# Antibody variants against a Streptomycetaceae ricin B lectin domain-containing protein

Target sequence: MTTAAAAGTTDDTETQPPYAVEDFGYPDAEGILKEKGIVLRRGDGHITLTDCSAPHQIQVWTLQNTEGRYCFRVTGKTGYLSLEVNRVHAIRTDDRAVRASLTTDGKTTTVDVPKDDYKPVGEGDQKDPRPAVLVELKVTG

Starting antibody Fv: VH: QVQLVQSGAEVKKPGASVKVSCKAFGYTFTNYSIHWVRQAPGQGLEWVGWIIPETGDTRYAQKFQGRVTMTRDTSISTAYMELSRLRSDDTAVYYCARGIRLRFLYLDSWGQGTMVTVSS VL: DIQMTQSPSSVSASVGDRVTIACQASQYLHKWLNWYQQRPGKAPQLLIYKASTLQSGVPSRFSGSGSGTDFTLTINSLQPEDFATYYCQQLASLNSTFGGGTKLEIK

Backbone model:
């Protein structure tokens, strides 16, 4: 078992211990950085980078690469991924809700993106456009 | 209230260039993207590209890469599209349209179109 | 590039009829598809975005449905002003593409 980063809410089953949160280095992160230009750090395996032509639930739109986005598949009811995507300007969701953590001018804030939505962030924010770095994705629904 | 007003019709020879303008009224020009879409006579809509007025960033459809240049002048709220090495199959109405800045969800306001005719 | 295929290319119908127009994508879009109406001699106008959300001011006789790769625009009880050409557009990627259009003509 990997280390427990946080205990989830226990079910009604009183004889079972709290669920351990899986948290490990993203497989082949160095190769992915070289091939795709994205930093993937740690996660629980439920949010994974995928080709945008394949089924996916999260899109991260960025000026960091020539394709203009990164797409992620979600395979569980929960999930988290620690990463680094520079110049993020929008987050799109399909049938999963997410919370994104963004760093702008040295401060980290969170943005909730409901299902079936598009949320402008960073340079895409109409009121205060500034370069932002996406540092965490968390499935919230 | 939101309005995009384009320059007038152009007649060009093959091999020439054309530059179409699109002046924005009724909104903060730098808060929205500008897309260019063309329509050959009797044909459907074809996306040419977009520009982000605040930064000058552009993206072009592969078909136009190397022949199209999109620019803007934020002081007069005007976007431009220049198409070079014109061919007869570039004959079309060229529209500008407003998209939400970097969101690209939809094109909610369109200019009246500029007819560009390329003939020998 | 994502290819968008519309069908039919044209349809003749009478006022009061119900018409459906199909749009198929070569790649998964989820719901990132828009519909536009273009009346003769006019610029296109947005009807529907995110597959099924009506733009402000669009009559409720218009509806959109679908997700993934298959989408439908439906017009219930056609009115004289509905005779136009309709286009779907994908914005699932930064490089947008349009369908070939469906011309709706009065019978």
């Amino acid at each position: 078992m990997t280390t427990a980063a946080a205990a989830g809410t226990t079910d009604d089953t009183e004889t079972q211990p709290p669920y351990a949160v899986e948290d490990f280095g993203y497989p082949d992160a160095e190769g992915i950085l070289k091939e795709k230009g994205i930093v993937l750090r740690r996660g629980d395996g439920h949010i994974t980078l995928t080709d945008c032509s394949a089924p996916h639930q999260i899109q991260v739109w960025t000026l960091q690469n020539t394709e203009g986005r990164y797409c992620f598949r979600v395979t569980g009811k929960t999930g988290y991924l620690s990463l680094e995507v520079n110049r993020v300007h929008a987050i799109r969701t399909d049938d999963r809700a997410v919370r994104a953590s963004l760093t702008t001018d040295g401060k980290t804030t969170t943005v909730d993106v409901p299902k079936d939505d598009y949320k402008p962030v960073g340079e895409g924010d109409q009121k205060d456009p500034r370069p932002a770095v996406l540092v965490e994705l968390k499935v919230t629904g | 209230q939101v309005q995009l007003v384009q320059s007038g019709a152009e007649v060009k020879k093959p091999g020439a260039s054309v530059k179409v303008s699109c002046k924005a009224f009724g909104y903060t020009f730098t808060n929205y993207s500008i897309h260019w879409v063309r329509q050959a006579p009797g044909q459907g809509l074809e996306w040419v590209g977009w520009i982000i007025p605040e930064t000058g960033d552009t993206r072009y459809a592969q078909k136009f890469q190397g022949r199209v240049t999109m620019t803007r002048d934020t002081s007069i709220s005007t976007a431009y599209m220049e198409l070079s090495r014109l061919r007869s199959d570039d004959t079309a109405v060229y529209y500008c349209a407003r998209g939400i800045r970097l969101r690209f969800l939809y094109l909610d306001s369109w200019g009246q179109g500029t007819m560009v005719t390329v003939s020998s | 590039d994502i290819q968008m295929t519309q069908s039919p290319s044209s349809v003749s119908a009478s006022v009061g009829d119900r018409v459906t127009i199909a749009c198929q994508a070569s790649q998964y879009l989820h719901k990132w598809l828009n519909w536009y109406q273009q009346r003769p001699g006019k610029a296109p106008q947005l009807l529907i975005y995110k597959a099924s959300t009506l733009q402000s001011g669009v009559p409720s006789r218009f509806s959109g449905s679908g997700s993934g790769t298959d989408f439908t625009l439906t017009i219930n009880s056609l009115q004289p002003e509905d005779f136009a050409t309709y286009y779907c557009q994908q914005l699932a990627s930064l490089n947008s593409t349009f369908g070939g259009g469906t011309k709706l003509e009065i019978k």

The site on this ricin B lectin domain-containing protein combined strand residues, including Trp61, Arg69, His89, Arg92, Asp117 and Tyr118, with loops bearing Thr66, Asp94, Asp116, Glu123 and Gln126. In the starting design, CDR-H3 lay against His89, Tyr118 and the Glu123 loop, CDR-L1 met the aspartates, CDR-L3 faced Trp61 and the arginines, and CDR-H2 reached Thr66.

Numbering is sequential along each chain; antibody residues are marked VH or VL, and unmarked residues belong to the target. All structures and outcomes below are computed predictions, with no experimental measurement behind them. Each variant was compared with the baseline, the best design up to that point.

## VH L102R with VL S93L and L94P

Combining VH L102R with VL S93L and L94P reduced predicted binding. VH Leu102 had rested against His89, Glu123 and Gly124, and VL Leu94 against Trp61 and Gly68. A charged arginine or a rigid proline may have disturbed that packing, but the variant could not be placed reliably.

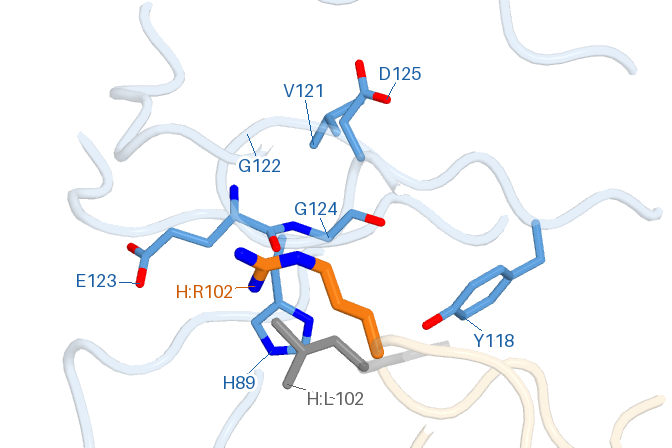
VH L102R is overlaid on the baseline pose near His89, Tyr118 and Glu123, with the old side chain gray, the new one orange and target residues blue. Throughout, dashed lines are the polar contacts of just the one model drawn; the text counts only contacts that most of the models share.

## VH I100Q with VL H30I and S93W

With VH I100Q, VL H30I and VL S93W, predicted binding was reduced. VL His30 had hydrogen-bonded to Asp116, whereas the other two positions only grazed the target. Isoleucine cannot make that side-chain bond, a possible cause that the uncertain structure could not confirm.

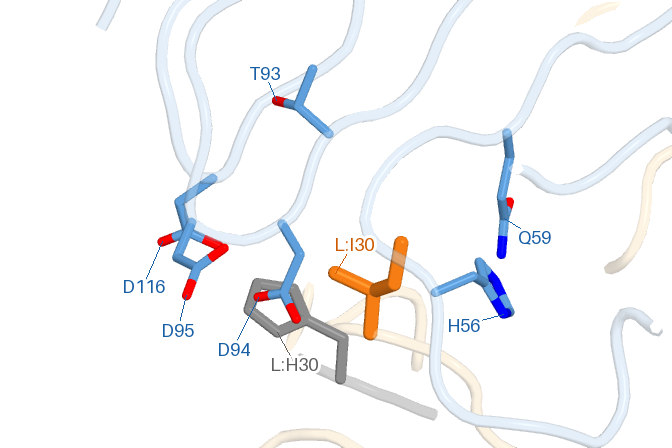
VL H30I is shown beside Asp94, Asp95 and Asp116.

## VH L102R with VL L94D

The pair VH L102R and VL L94D reduced predicted binding. Both changes put a charge where a leucine had packed, against His89 and Trp61 respectively. Burying those charges was probably costly, although no dependable binding geometry emerged.

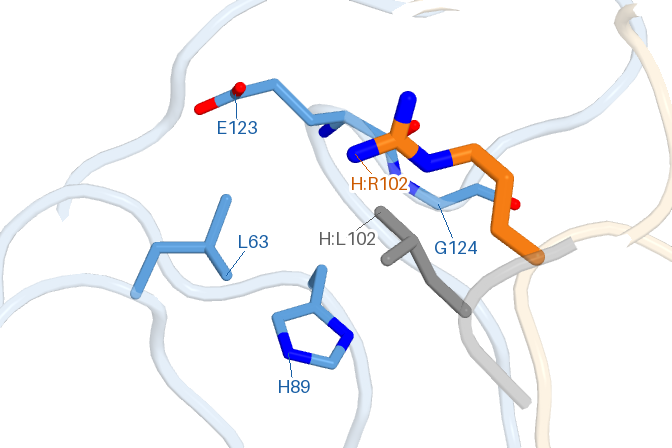
VH L102R is superimposed on the baseline pose beside Leu63, His89, Glu123 and Gly124.

## VH R101H, L102Y and F104W

After VH R101H, L102Y and F104W, predicted binding was essentially unchanged. VH His101 lost the arginine's bond to the Glu123 backbone. VH Tyr102 lay against Pro120, Gly124 and Gln126 without the leucine's main-chain bonds to His89 and Tyr118, and VH Trp104 lost the packing on Trp61. New hydrogen bonds from VH Arg59 to Glu67 and VL Ala92 to Gln59 may have compensated. The changes were not kept.

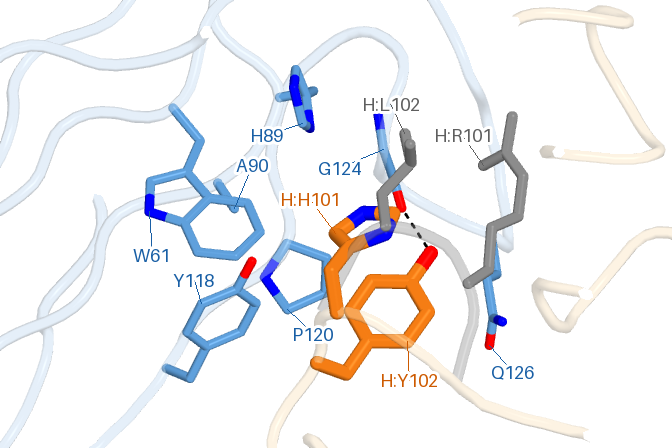
VH L102Y and R101H appear near His89, Pro120 and Gln126, with the baseline laid onto the variant's pose.

## VL Q27Y and H30A

VL Q27Y and H30A together reduced predicted binding. VL Gln27 had touched Ser53, while VL His30 had packed against Asp94 and bonded to Asp116. Alanine offers those carboxylates no polar partner, but without a trustworthy structure the cause remained open.

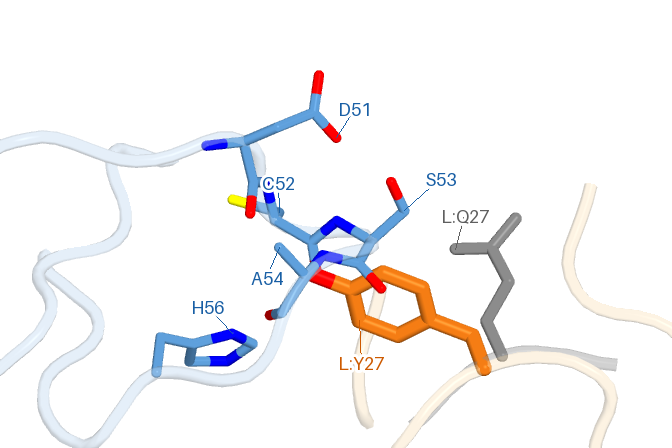
VL Q27Y is overlaid on the baseline pose near Asp51, Ser53 and His56.

## VL H30N and L91A

For VL H30N with L91A, predicted binding was reduced. VL His30 had bonded to Asp116, and the main chain of VL Leu91 to Arg92. Asparagine and alanine could in principle preserve both bonds, so the old contacts did not explain the loss, and the new ones could not be assigned.

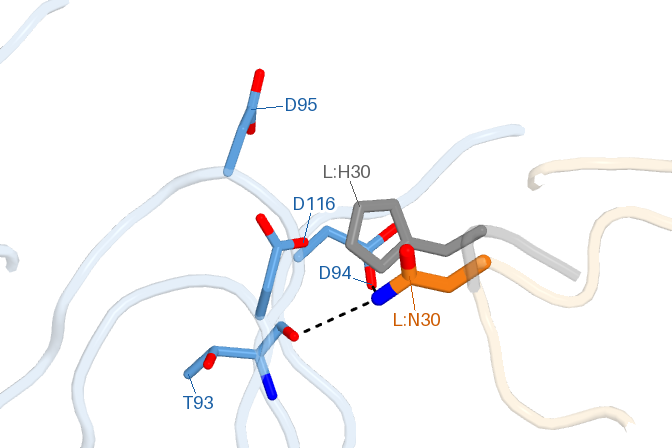
VL H30N is shown with Thr93, Asp94, Asp95 and Asp116.

## VH R59W and R103T with VL L94T

Introducing VH R59W, VH R103T and VL L94T improved predicted binding. VH Trp59 kept a bond to the Thr66 backbone and added packing against Leu63. VH Thr103 touched His89 in place of the arginine's contacts with Tyr118 and Pro120, and VH Leu102 lost its main-chain bond to Tyr118.

VL Thr94 still packed against Trp61 and Gly68 but also bonded to the Glu67 backbone, consistent with threonine having both a methyl and a hydroxyl group. No change could be credited alone, and all three entered the baseline.

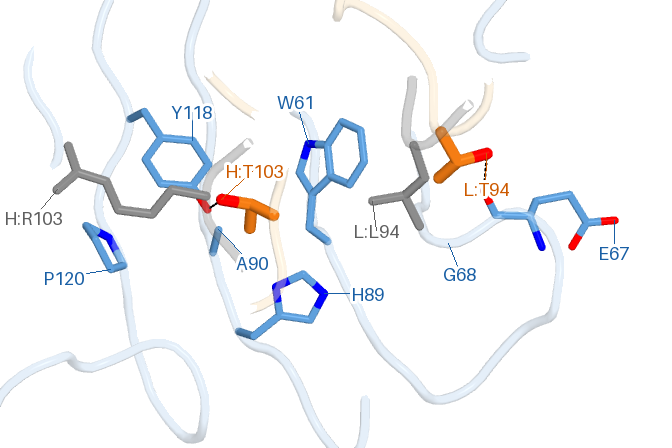
VH R103T and VL L94T are shown with Trp61, Glu67, His89 and Tyr118.

## VH I100L and T103S with VL S93D

On that baseline, VH I100L, VH T103S and VL S93D improved predicted binding. VH Leu100 packed against Gln126, which isoleucine had only brushed, and the VH Arg101 main chain gained a bond to the same residue. VH Ser103 exchanged the His89 contact for packing and a hydrogen bond with Tyr118.

VL Asp93, like the serine, scarcely reached Trp61 and Arg69, and VH Trp59 lost its bond to Thr66. A closer fit of CDR-H3 was a plausible source of the gain. All three changes were carried forward.

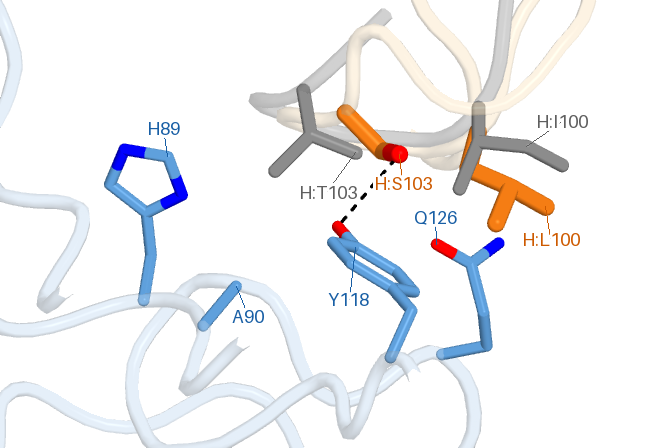
VH T103S and I100L are shown with His89, Tyr118 and Gln126.

## VH L100Q and R101H with VL L91E

VH L100Q, VH R101H and VL L91E left predicted binding about the same. VH Gln100 made no stable contact, and VH His101 engaged Gln126 but gave up Glu123, Gly124 and Pro129. VH Leu102 also lost its packing against His89. Salt bridges from VL Glu91 to Arg92 and VL Asp93 to Arg69 may have offset these losses. The baseline was retained.

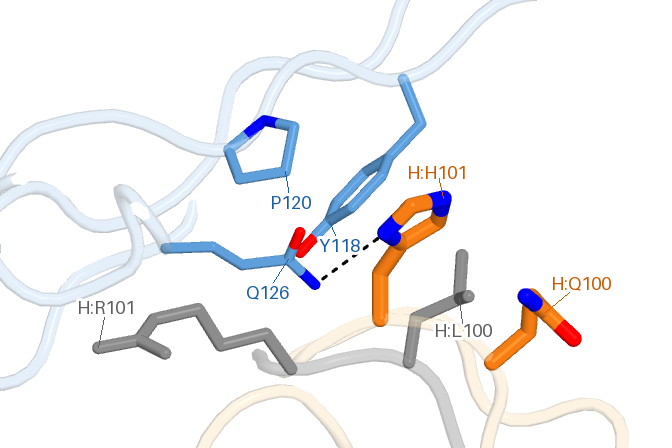
VH R101H and L100Q appear near Tyr118, Pro120 and Gln126, with the baseline laid onto the variant's pose.

## VH L102F with VL W32Y and T94S

When VH L102F was combined with VL W32Y and T94S, predicted binding was greatly reduced. VL Trp32 had spanned Arg92, Asp116, Asp117 and Tyr118 and bonded to Asp94. Tyrosine packed only against Arg92 and bonded to the Asp117 backbone.

VH Phe102 added Leu63 packing but lost the main-chain bond to His89, while VL Ser94 engaged Trp61 and Glu67, which threonine touched only lightly in this baseline. Loss of the broad indole surface was a likely contributor, though it was not tested alone.

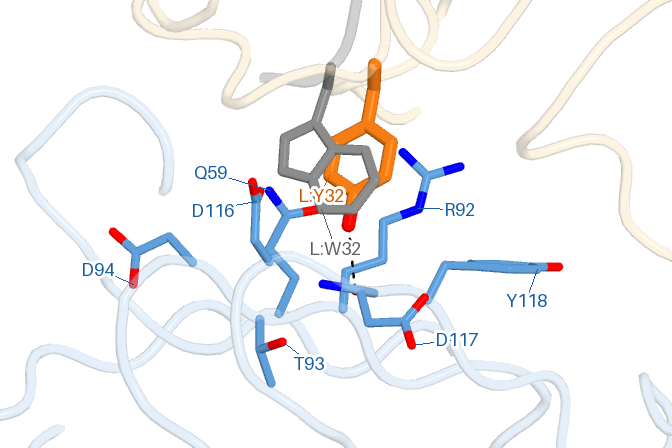
VL W32Y is shown among Arg92, Asp94, Asp117 and Tyr118.

## VH R101L with VL H30T and W32N

The set VH R101L, VL H30T and VL W32N sharply reduced predicted binding. The replaced side chains had bonded to the Glu123 backbone, Asp116 and Asp94, respectively. Shorter residues may have loosened CDR-H3 and CDR-L1 at once, but the modelled complex was too uncertain to show how.

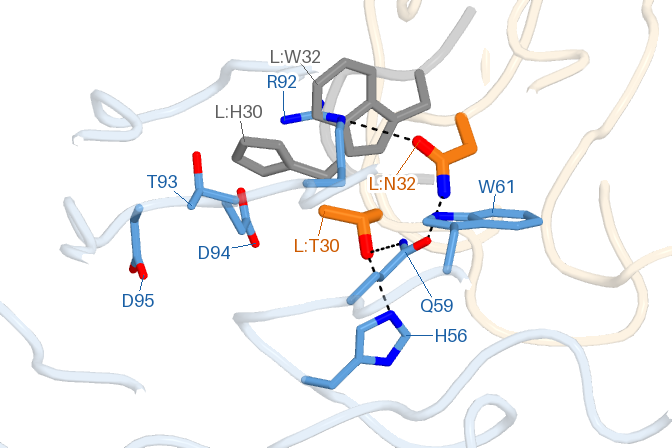
VL W32N and H30T are shown near Arg92, Asp94 and Asp95.

## VH L102H with VL K50R

With VH L102H and VL K50R, predicted binding was reduced. VH His102 kept the leucine's contacts with His89, Glu123 and Gly124, and VL Arg50 kept the lysine's salt bridge to Asp117. The cost may have arisen indirectly at Gln126, which lost interactions with VH Asn31, VH Leu100 and VH Arg101.

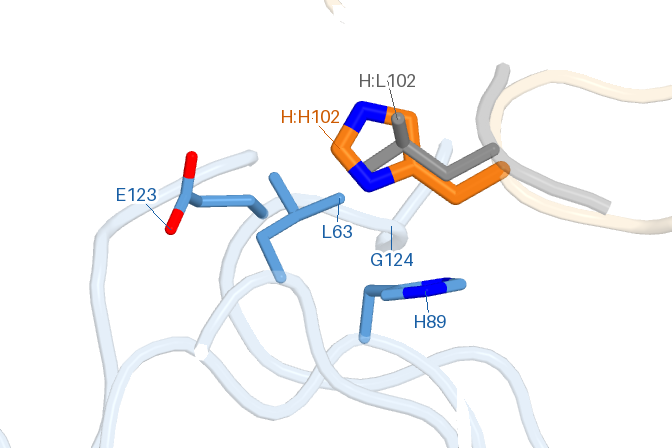
VH L102H is shown against Leu63, His89, Glu123 and Gly124.

## VL Y28N, W32V and K50R

VL Y28N, W32V and K50R reduced predicted binding by a large margin. VL Tyr28 had only skimmed Asp94, and arginine preserved the charge that VL Lys50 presented to Asp117. Valine's inability to cover the tryptophan's footprint was therefore the likeliest explanation, though no reliable structure supported it.

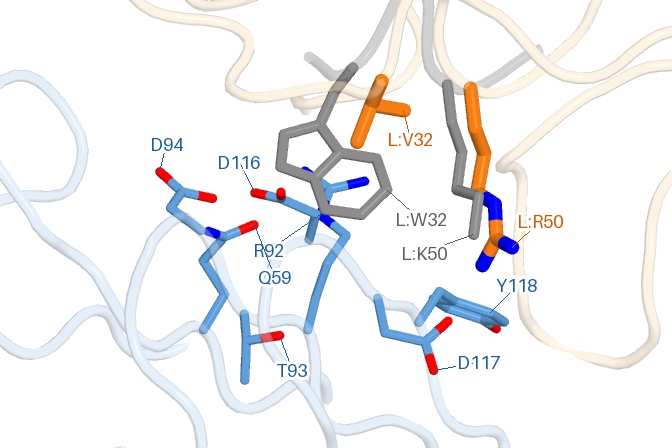
VL W32V and K50R are overlaid on the baseline pose near Arg92, Asp117 and Tyr118.

## VH S103D with VL A92T and D93L

Following VH S103D, VL A92T and VL D93L, predicted binding was strongly reduced. VH Asp103 stayed against Tyr118 but lost the serine's hydrogen bond. VL Thr92 packed against Arg69 without the alanine's main-chain bonds to Arg69 and Arg92, and VL Leu91 also lost its bond to Arg92. New packing of VL Leu93 against Trp61 and Gly68 apparently could not replace this polar network.

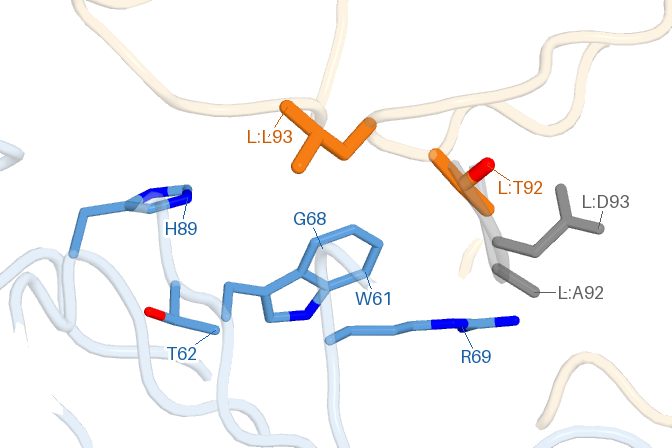
VL A92T and D93L appear near Trp61, Gly68 and Arg69, with the baseline laid onto the variant's pose.

## VL H30R, W32Y and K50R

Together, VL H30R, W32Y and K50R greatly reduced predicted binding. The original residues had engaged the acidic patch around Asp94, Asp116 and Asp117, and their replacements could not be positioned with confidence. Arginines complement that patch in charge, so the result suggested that charge alone could not make up for altered shape.

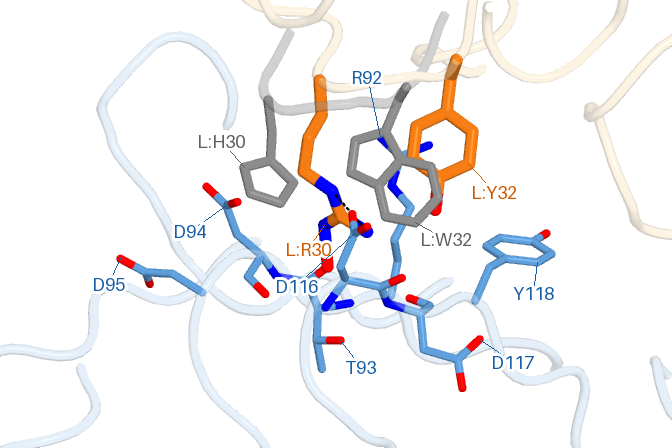
VL W32Y and H30R are shown with Arg92, Asp94, Asp116 and Asp117.

## VH N31S and R101N with VL K31Y

The variant carrying VH N31S, VH R101N and VL K31Y showed reduced predicted binding. Both new VH residues merely brushed Gln126, where their predecessors had formed hydrogen bonds, and the arginine's reach to Glu123 and Pro129 was gone. VL Tyr31 still lay against Asp116 but lacked the lysine's salt bridge. These losses seemed to outweigh a new salt bridge between VL Asp93 and Arg69.

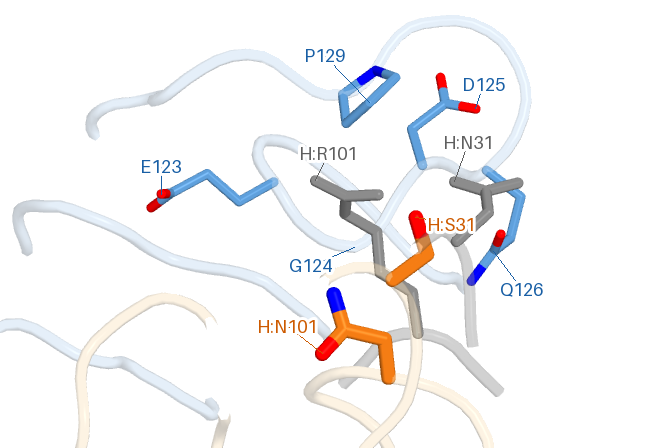
VH R101N and N31S are shown beside Glu123, Gln126 and Pro129.

## VH W59R with VL H30N

VH W59R paired with VL H30N greatly improved predicted binding. VH Trp59 had simply rested on Thr66, whereas the restored arginine bonded to the backbones of Asn65 and Thr66. VL Asn30 bonded to both Asp94 and Asp116, where histidine had bonded only to Asp116.

VH Asp57 gained a salt bridge to Arg87, albeit close to the like-charged Glu123, and VH Leu102 recovered its main-chain bond to Tyr118. Some contacts with Gly124 and Gln126 were lost. VL H30N had earlier accompanied a reduction alongside VL L91A, so either that partner or the different background may have mattered. Both changes were kept, with their separate contributions unresolved.

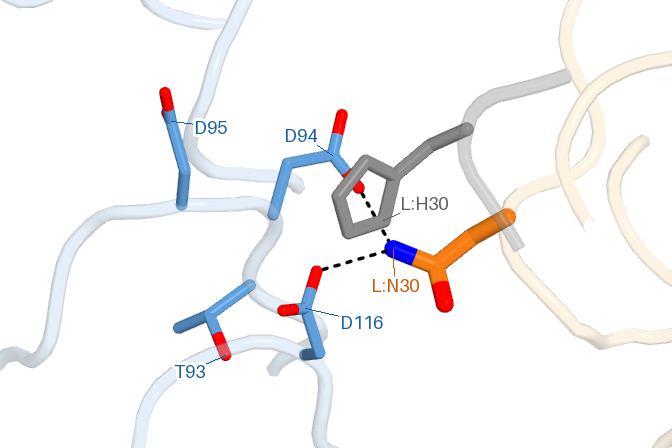
VL H30N is shown near Asp94, Asp95 and Asp116.

## Final design and the preferences of the site

The best design overall was: VH: QVQLVQSGAEVKKPGASVKVSCKAFGYTFTNYSIHWVRQAPGQGLEWVGWIIPETGDTRYAQKFQGRVTMTRDTSISTAYMELSRLRSDDTAVYYCARGLRLSFLYLDSWGQGTMVTVSS VL: DIQMTQSPSSVSASVGDRVTIACQASQYLNKWLNWYQQRPGKAPQLLIYKASTLQSGVPSRFSGSGSGTDFTLTINSLQPEDFATYYCQQLADTNSTFGGGTKLEIK

It differed from the start by VH I100L and R103S and VL H30N, S93D and L94T. Its predicted binding was greatly improved over the start, and its interface was modelled with confidence.

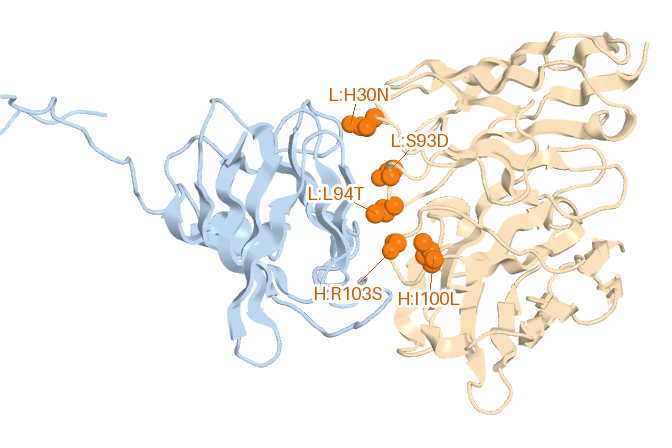
The whole final complex is shown with the target pale blue, the antibody pale orange and side chains that differ from the start as orange spheres.

At the acidic patch, the predictions favored a broad tryptophan at VL 32 across Arg92, Asp117 and Tyr118, a compact hydrogen-bond donor such as asparagine at VL 30, and lysine at VL 31 near Asp116. In CDR-L3, they favored main-chain bonds from VL Leu91 and VL Ala92 to Arg92 and Arg69, an aspartate at VL 93 pairing with Arg69, and a small hydroxyl-bearing threonine at VL 94 between Trp61 and Glu67.

On VH, the favored design used long arginines at VH 59 and VH 101 to reach target loop backbones. It placed leucines at VH 102 and VH 105 against His89 and Tyr118, with a small serine at VH 103 also meeting Tyr118.

The predictions argued against shrinking VL Trp32, putting isoleucine or alanine at VL 30, placing arginine at VH 102, or disturbing the CDR-L3 main-chain bonds. Because every variant combined changes, these preferences applied most firmly to the residues in combination.